Reading side-chain swaps in an antibody against mosGCTL-7

The target is mosGCTL-7, a C-type lectin from the mosquito Aedes aegypti. Its modelled binding site spans strands and loops, combining exposed nonpolar side chains with an acidic cluster and several basic residues.

Target sequence: KKFFIPNLKANWHKAHEFCISLDMNMVSVESPKDHDELVQFVRKTDKFSNATRFWLGASDLAEEGVYTWVSSSRLMTFTNWAENEPSSTEAENCVEMIHNTYVNRIWTWNDIDCRGFKAYIVCEERQSIAQFR

Starting antibody Fv: VH: QVQLQQSGPRLVRPSQTLSLTCAISGDSIDRDESYWSWIRQSPSRGLEWLGRTDGYSSGGNDYAVSVKSRITVNPDTSRNQFTLQLNSVTPEDTALYYCALEQKLVKTPGTVIAYWGQGTLVTVSS VL: QSALTQPASVSGSPGQSITISCTGTSSDVGYSNAVSWYQQHPDKAPKVLLYEVSKRPSGVSSRFSGSKSGNTASLTISGLQAEDQADYHCSSQASNGQQVFGGGTKLTVL

Predicted structure:
């Protein structure tokens, strides 16, 4: 799976728009394998540090407490929430992944305001559905 | 692991400028998730936050009200360090000075002092 | 004069629990959950113990817990041990962006 992280931070909505403008999707993490591939990629970029945060393509904007992946509308089943997350507030609907050793968040997920916070954008290539195998 | 190493004179005369340097290893000063701070400690005042820089030369600095007319905190990205300058010192400025990493919090606006330097005792006397 | 009020000293015996208070105003402790606690042993720099009221960094024992009600934050140490003898400082980020500290509390383990 190919990923792209541009040299800019944005709120969740702008991040979604950016990936779509490139004919890509915001990243989905639906398995331990997806998690490991994404972490491995991020570690190789210059965005990786002791304090890195980036958006995942998930929210509960449509229904509070029900998280779905924006690219597929699939229900979130695999999770890696930080302790005491998600906070279950209507103000915090968008999902980010955080690596921050200073506050003990190691590749774990956080729900946060979609408009008021900025994080790195992570796009993934879209899967083709045109073939039968 | 981040480490903060302080250096500078330990004796300063009244009316002169107190100047200290904090060198950073294990992280970059211009990372936008942190601030870099100076804090001092004395028996009479306890811990006092003096000010911080966001690590950018064109960025914002915040200073404690009690010292803001006399203080400057300067980042130096090329040497990965930052300095404290406190002008017109008096014996009341005698204290143990710490540099620190001030990490932005996740769920609330604000920070925590995540790492502290070793401390430099600065005496202001004739 | 410190911006936040802490007791000057507290004491306890090994195995007991103790609580240290930190009282501020609606403009600092009461303003947000940007409230932290630091432990300082003699001749050492402070070390973060709790942040965001109650969260522990990696390596900090679960014997340390924190809470906040109104303008008062509390640090509780359960199962008191000899190595807990230290100074404890609270801090808050005020609404004007200033970091403010309490006066510190000396904990003696009897």
């Amino acid at each position: 799976k190919k990923f792209f992280i541009p040299n800019l931070k944005a709120n969740w909505h702008k991040a979604h728009e950016f990936c779509i403008s490139l004919d890509m999707n915001m990243v989905s993490v639906e398995s331990p394998k997806d998690h490991d591939e994404l972490v491995q990629f991020v570690r190789k970029t210059d965005k990786f540090s002791n304090a890195t945060r980036f958006w995942l393509g998930a929210s509960d904007l449509a229904e509070e407490g029900v998280y779905t992946w924006v690219s597929s509308s699939r229900l979130m089943t695999f999770t890696n929430w930080a302790e005491n997350e998600p906070s279950s507030t209507e103000a915090e609907n968008c999902v980010e992944m955080i690596h921050n050793t200073y506050v003990n968040r190691i590749w774990t997920w956080n729900d946060i305001d979609c408009r008021g916070f900025k994080a790195y954008i992570v796009c993934e290539e879209r899967q083709s559905i045109a073939q039968f195998r | 692991q981040v480490q903060l190493q302080q250096s500078g004179p330990r004796l300063v005369r009244p009316s002169q400028t107190l100047s200290l340097t904090c060198a950073i290893s294990g992280d970059s000063i211009d990372r936008d998730e942190s601030y870099w701070s100076w804090i001092r400690q004395s028996p009479s005042r306890g811990l006092e936050w003096l000010g911080r820089t966001d690590g950018y030369s064109s960025g914002g600095n915040d200073y404690a009200v009690s010292v803001k007319s006399r203080i400057t905190v300067n980042p130096d990205t090329s040497r990965n360090q930052f300095t404290l300058q406190l002008n017109s010192v008096t014996p009341e400025d005698t204290a143990l000075y710490y540099c620190a990493l001030e990490q932005k919090l996740v769920k609330t606006p604000g920070t925590v002092i995540a790492y502290w330097g070793q401390g430099t005792l600065v005496t202001v006397s004739s | 004069q410190s911006a936040l009020t802490q007791p000057a000293s507290v004491s306890g015996s090994p195995g007991q629990s103790i609580t240290i208070s930190c009282t501020g105003t609606s403009s600092d402790v009461g303003y947000s959950n940007a409230v932290s606690w630091y432990q300082q042993h003699p001749d050492k720099a402070p070390k973060v113990l709790l942040y965001e009221v109650s969260k522990r960094p990696s390596g900090v024992s679960s014997r340390f817990s924190g809470s906040k009600s109104g303008n008062t934050a509390s640090l509780t140490i359960s199962g008191l041990q000899a190595e807990d003898q230290a100074d404890y400082h609270c801090s808050s980020q005020a609404s004007n962006g200033q970091q403010v500290f309490g006066g510190g509390t000396k904990l003696t383990v009897l």

Numbering runs sequentially along each chain and follows no antibody scheme. Every structure here is computed, and every effect comes from comparing predicted interfaces rather than from measurement.

At the start, several heavy-chain residues surround target Y102, while light-chain Y51 rests against target V103. Heavy-chain D32 and E33 pair with basic target residues, and heavy-chain K107 with acidic ones. Each trial modifies the reference, the best design so far, and is judged against it.

1. The binder with heavy-chain R31D is predicted to underperform the reference. The arginine, in CDR-H1, lies against target S49 and Y102. The variant yields no reliable bound structure, so its contacts are unknown. Placing another acid directly before heavy-chain D32 and E33 may unsettle the loop.

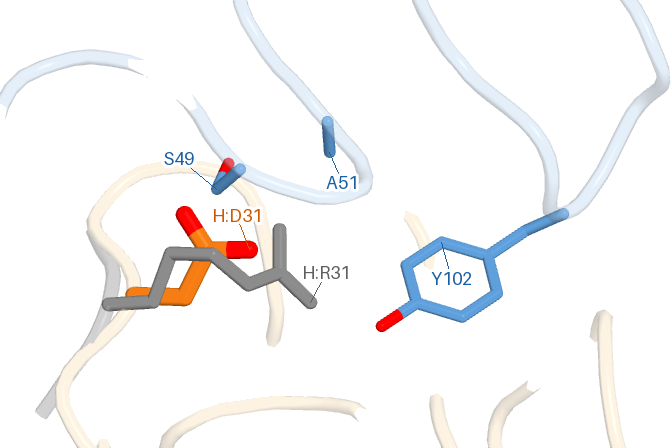
Heavy-chain R31D is shown near target S49, A51 and Y102, with the old side chain gray, the new one orange and target residues blue. Only one of the repeated predictions is pictured each time, with dashes for its possible hydrogen bonds; the text goes by what most predictions agree on, which may be fewer bonds.

2. The binder bearing heavy-chain R31S, L101R and V106I is expected to engage the target less tightly than the reference does. Originally, R31 and the CDR-H3 residue L101 both touch target Y102, while V106, also in CDR-H3, meets target I98. The variant cannot be placed with confidence, and the three effects cannot be separated.

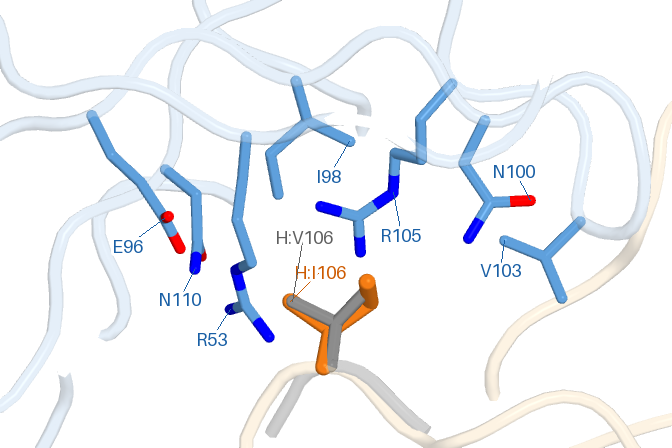
Heavy-chain V106I is shown among target residues including I98, V103 and R105.

3. Heavy-chain V112F is worth a look, because it greatly improves predicted binding. Valine at this CDR-H3 position only grazes target V103, whereas phenylalanine reaches far enough to sit against it, probably burying more nonpolar surface. Elsewhere, heavy-chain D32 and E33 settle against target K9 and R53, respectively, and the backbone of light-chain R56 gains a hydrogen bond to target N104. This variant becomes the reference.

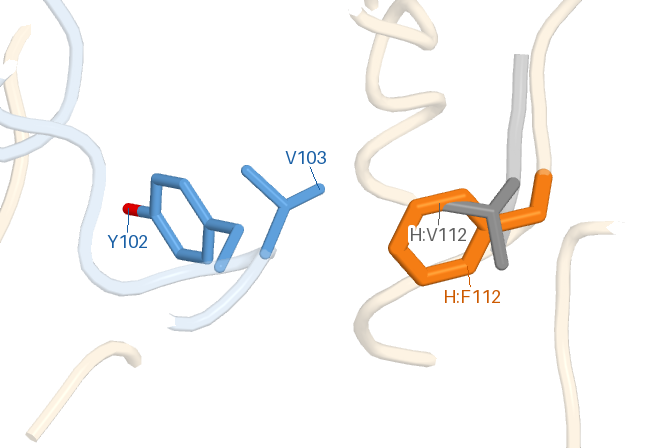
Heavy-chain V112F is shown beside target Y102 and V103.

4. Once heavy-chain R31L and V106Y and light-chain S58N are in the sequence, predicted affinity is far lower. Heavy-chain position 31 makes only glancing contact before and after. Where V106 meets target I98 and R105, tyrosine touches target R53, I98, N100 and V103 and hydrogen-bonds to N100. The new asparagine in CDR-L2 lies more fully against target N104, but heavy-chain Y115 loses its contact with target Y102. The added contacts may come at the cost of the surrounding fit, though no single swap can be blamed.

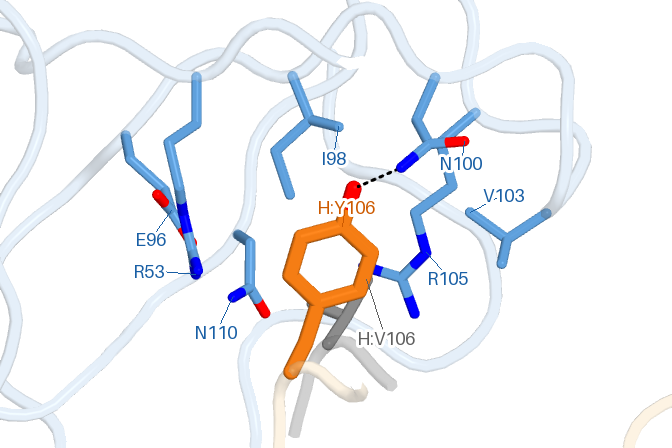
Heavy-chain V106Y is shown with target residues including R53, I98, N100 and V103.

5. With heavy-chain L101R introduced, computed affinity falls sharply. Both side chains lie against target Y102, but heavy-chain G26 loses its backbone hydrogen bond to target N50, and heavy-chain D27 no longer rests on that residue. The longer, charged arginine may fit poorly beside the aromatic ring and displace CDR-H1.

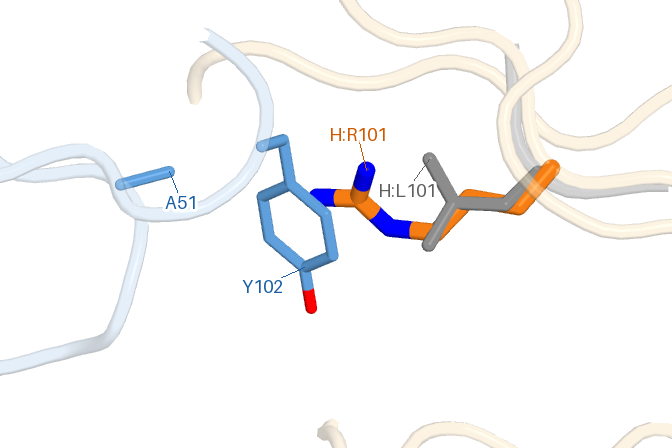
Heavy-chain L101R is shown near target A51 and Y102.

6. For heavy-chain K107E, the predicted consequence is that binding worsens. This CDR-H3 lysine forms salt bridges with target E85, E92 and D111, and hydrogen bonds with target N110 and the D111 backbone. Glutamate gives these up and brings its negative charge close to E85 and E92. It finds a salt bridge to target R105, apparently too little compensation, and heavy-chain V106 loses contact with that arginine.

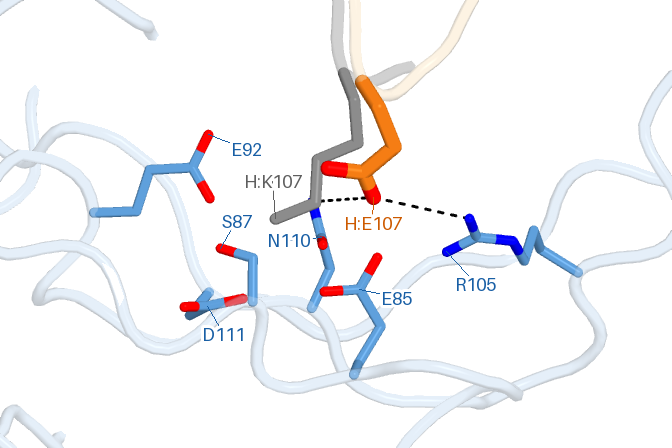
Heavy-chain K107E is shown with target E85, E92, R105, N110 and D111.

7. The binder with light-chain P57G roughly matches the reference in predicted binding. Proline and glycine alike only brush target N104, which suggests that the interface depends little on a rigid ring at this CDR-L2 position. The swap is not kept.

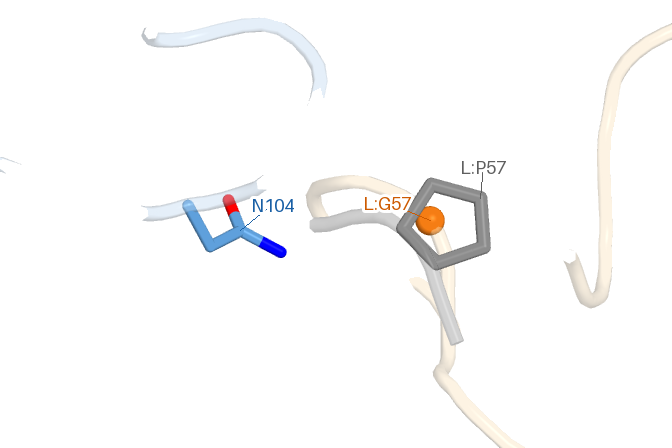
Light-chain P57G is shown beside target N104.

8. The binder bearing heavy-chain R31N, D54N and L101R is modelled to engage the target less tightly than the reference does. N31 replaces glancing contacts with hydrogen bonds to target S49 and the A51 backbone, and R101 adds one to target Y102. Heavy-chain position 54, in CDR-H2, has no consistent contact either way. However, heavy-chain E33 loses its salt bridge to target K9, and heavy-chain D27 comes away from target N50. These losses may outweigh the new bonds, and trial 5 makes L101R a plausible contributor.

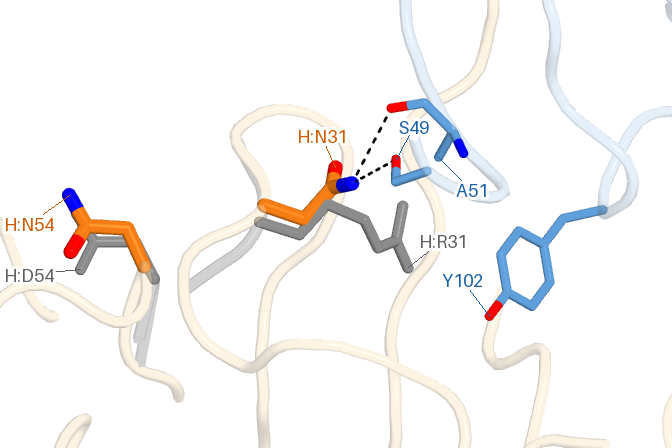
Heavy-chain R31N and D54N are shown with target S49, A51 and Y102.

9. Heavy-chain V106E is worth a look, because it impairs predicted binding. Valine's packing against target I98 and R105 gives way to a salt bridge with R105 and a backbone hydrogen bond to target R53, but the new charge sits near target E85. Despite some gains elsewhere, the light chain loses hydrogen bonds to target V103 and N104, and heavy-chain Y115 leaves target Y102. An acid seems ill suited to a partly nonpolar spot bordering the acidic cluster.

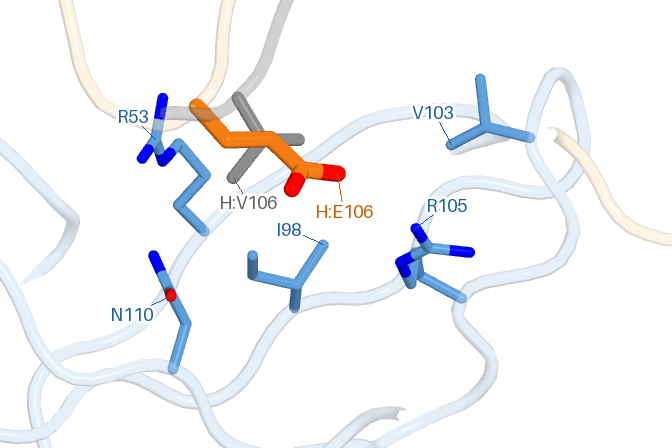
Heavy-chain V106E is shown with target residues including R53, I98 and R105.

10. Once heavy-chain D32K, E33M and K107S are in the sequence, expected affinity is far lower. In the reference, D32 pairs with target K9, E33 with target K9 and R53, and K107 with the acidic cluster. No dependable complex emerges for the variant. Reversing one charge and removing two probably spoils the electrostatic match, although each swap's share is unknown.

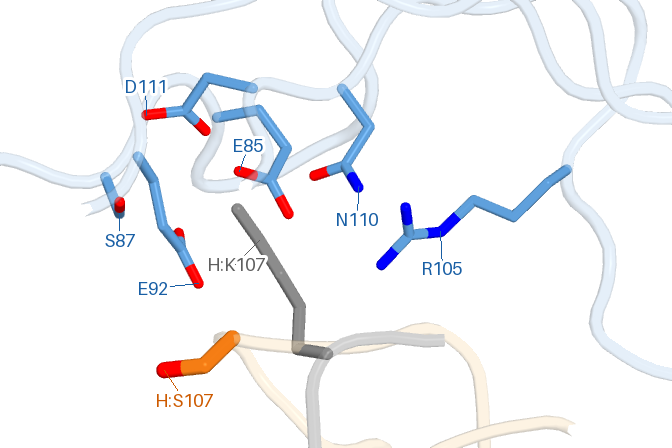
Heavy-chain K107S is shown near target E85, E92, N110 and D111.

11. With heavy-chain V106Y introduced alone, predicted affinity falls steeply. Valine fits against target I98 and R105, while the tyrosine variant has no trustworthy placement. The ring may be too large for this space, and the result suggests that it also contributes to the loss in trial 4.

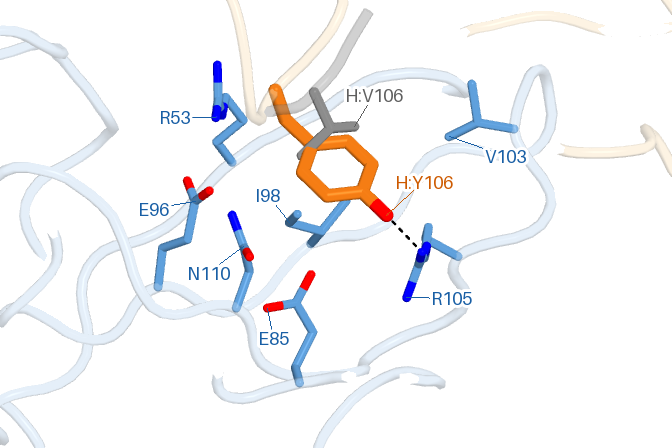
Heavy-chain V106Y is shown among target residues including R53, E85, I98 and R105.

12. For heavy-chain V106W, the computed consequence is that binding worsens greatly. The complex is too uncertain to show what replaces valine's contacts with target I98 and R105. Since tryptophan is largely nonpolar, excess bulk is a likelier cause than polarity.

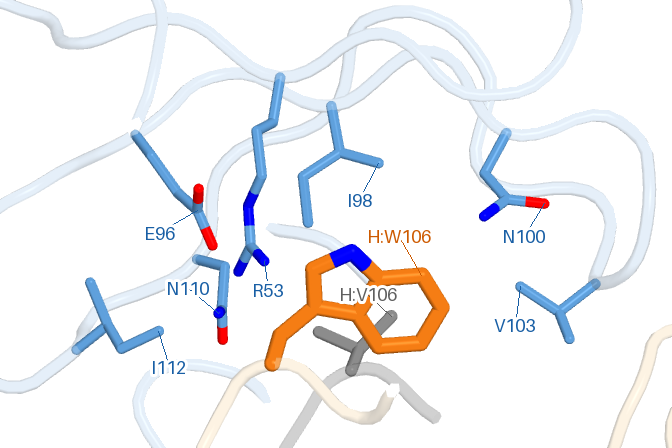
Heavy-chain V106W is shown with target residues including I98, N100, V103 and I112.

13. The binder with heavy-chain P109S is predicted to outbind the reference. Neither residue keeps in contact with the target, so contacts do not explain the gain. Proline restricts the backbone, and serine might let CDR-H3 adopt a more suitable shape. The swap joins V112F in the reference.

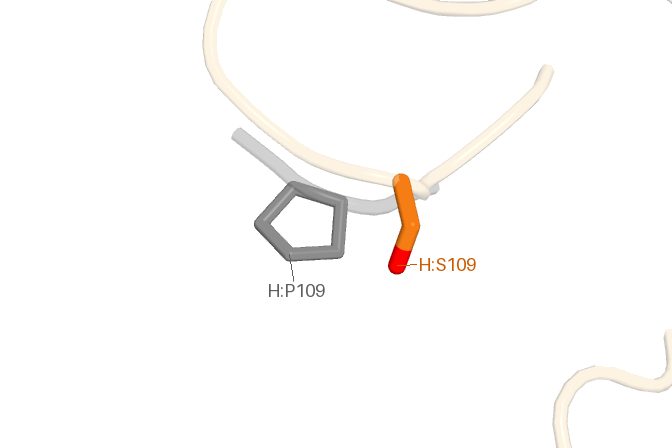
Heavy-chain P109S is shown with no target residue close enough to draw.

14. The binder bearing heavy-chain R31S is expected to engage the target more tightly than the reference does. Arginine here lies against target S49, A51 and Y102, whereas serine merely skims A51. Reduced contact does not account for the gain, though holding a long, flexible side chain in place may carry a cost. This variant becomes the reference.

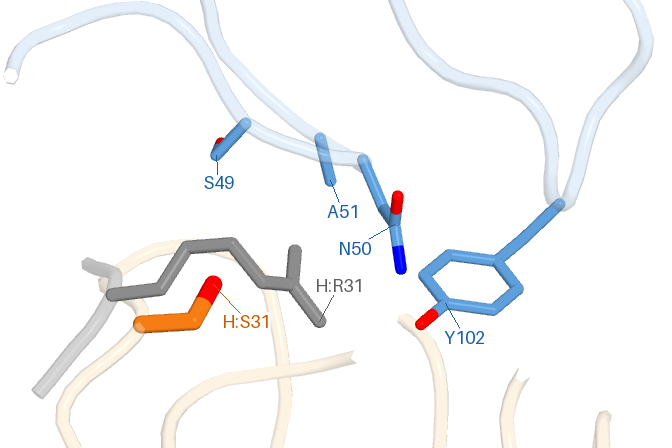
Heavy-chain R31S is shown near target S49, N50, A51 and Y102.

15. The combination of heavy-chain S31R and L105G with light-chain R56Y is worth a look, because it improves predicted binding. The restored arginine again meets target S49, A51 and Y102. In CDR-H3, leucine's faint contact with target R53 becomes a hydrogen bond from glycine's backbone, perhaps through added flexibility. In CDR-L2, tyrosine brushes target V103 and N104, where the reference's arginine has no lasting contact. Heavy-chain D27 and D32 gain hydrogen bonds to target N50 and Y120, respectively, and heavy-chain V106 reaches target V103. Heavy-chain E33 leaves target A51, and light-chain K55 is no longer near the like-charged target R105. All three swaps are kept, with no individual credit assignable.

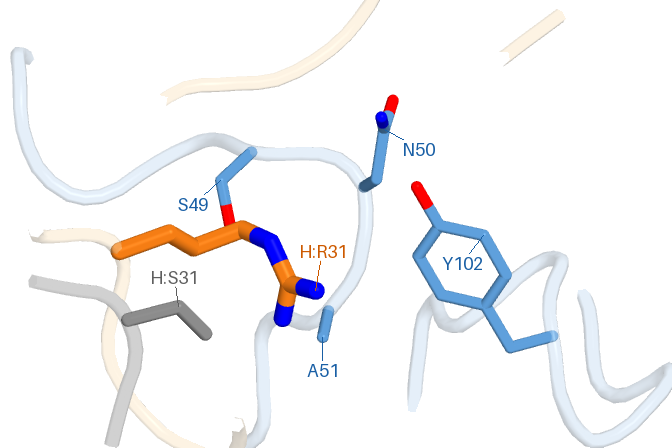
Heavy-chain S31R is shown near target S49, N50, A51 and Y102.

16. Once light-chain Y51W is in the sequence, predicted affinity is lower. Both rings at this framework position rest against target V103, but only tyrosine hydrogen-bonds to its backbone, so its hydroxyl probably matters. Heavy-chain V106 also loses contact with target R105, although heavy-chain E33 regains target A51. The reference keeps tyrosine.

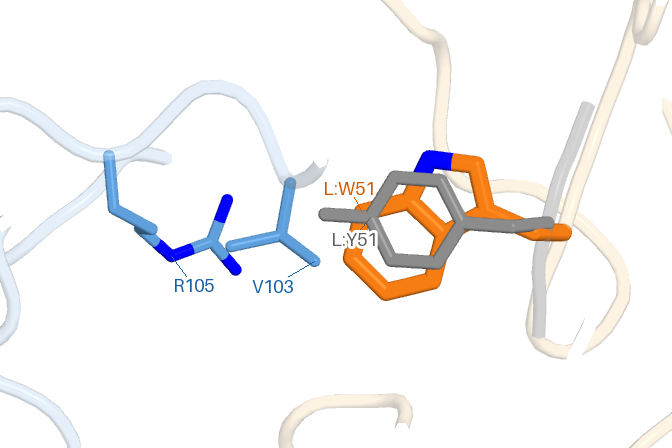
Light-chain Y51W is shown beside target V103 and R105.

The best design overall comes from trial 15. It differs from the start by heavy-chain L105G, P109S and V112F and light-chain R56Y. Its interface is modelled with confidence, and its predicted binding is far better than the starting design's.

Final sequences: VH: QVQLQQSGPRLVRPSQTLSLTCAISGDSIDRDESYWSWIRQSPSRGLEWLGRTDGYSSGGNDYAVSVKSRITVNPDTSRNQFTLQLNSVTPEDTALYYCALEQKGVKTSGTFIAYWGQGTLVTVSS VL: QSALTQPASVSGSPGQSITISCTGTSSDVGYSNAVSWYQQHPDKAPKVLLYEVSKYPSGVSSRFSGSKSGNTASLTISGLQAEDQADYHCSSQASNGQQVFGGGTKLTVL

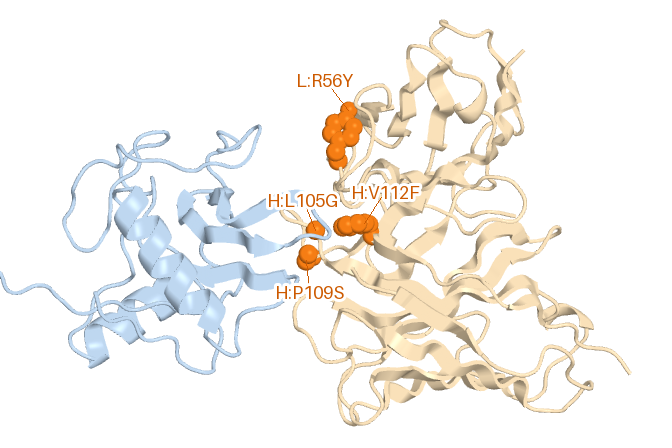
The whole final complex is shown with the target pale blue, the binder pale orange and side chains that differ from the start as orange spheres.

The predictions favor a binder that encloses target Y102 and V103. Heavy-chain V2, R31, L101, Q103, A114 and Y115 gather around the former, with leucine preferred to arginine at 101. The latter suits a phenylalanine at heavy-chain 112 and a hydrogen-bonding tyrosine at light-chain 51. Around this core, they favor matched charges: lysine at heavy-chain 107 for target E85, E92 and D111, and acids at heavy-chain 32 and 33 for target K9 and R53, although those acids are never tested separately.

Heavy-chain 106 does best as a compact, nonpolar valine, and the same loop prefers serine to proline at 109 and accommodates glycine at 105. Heavy-chain 31 accepts serine or arginine. The predictions argue against acids at heavy-chain 31, 106 or 107, against large rings at 106, and against gaining local contacts at the expense of established ones nearby.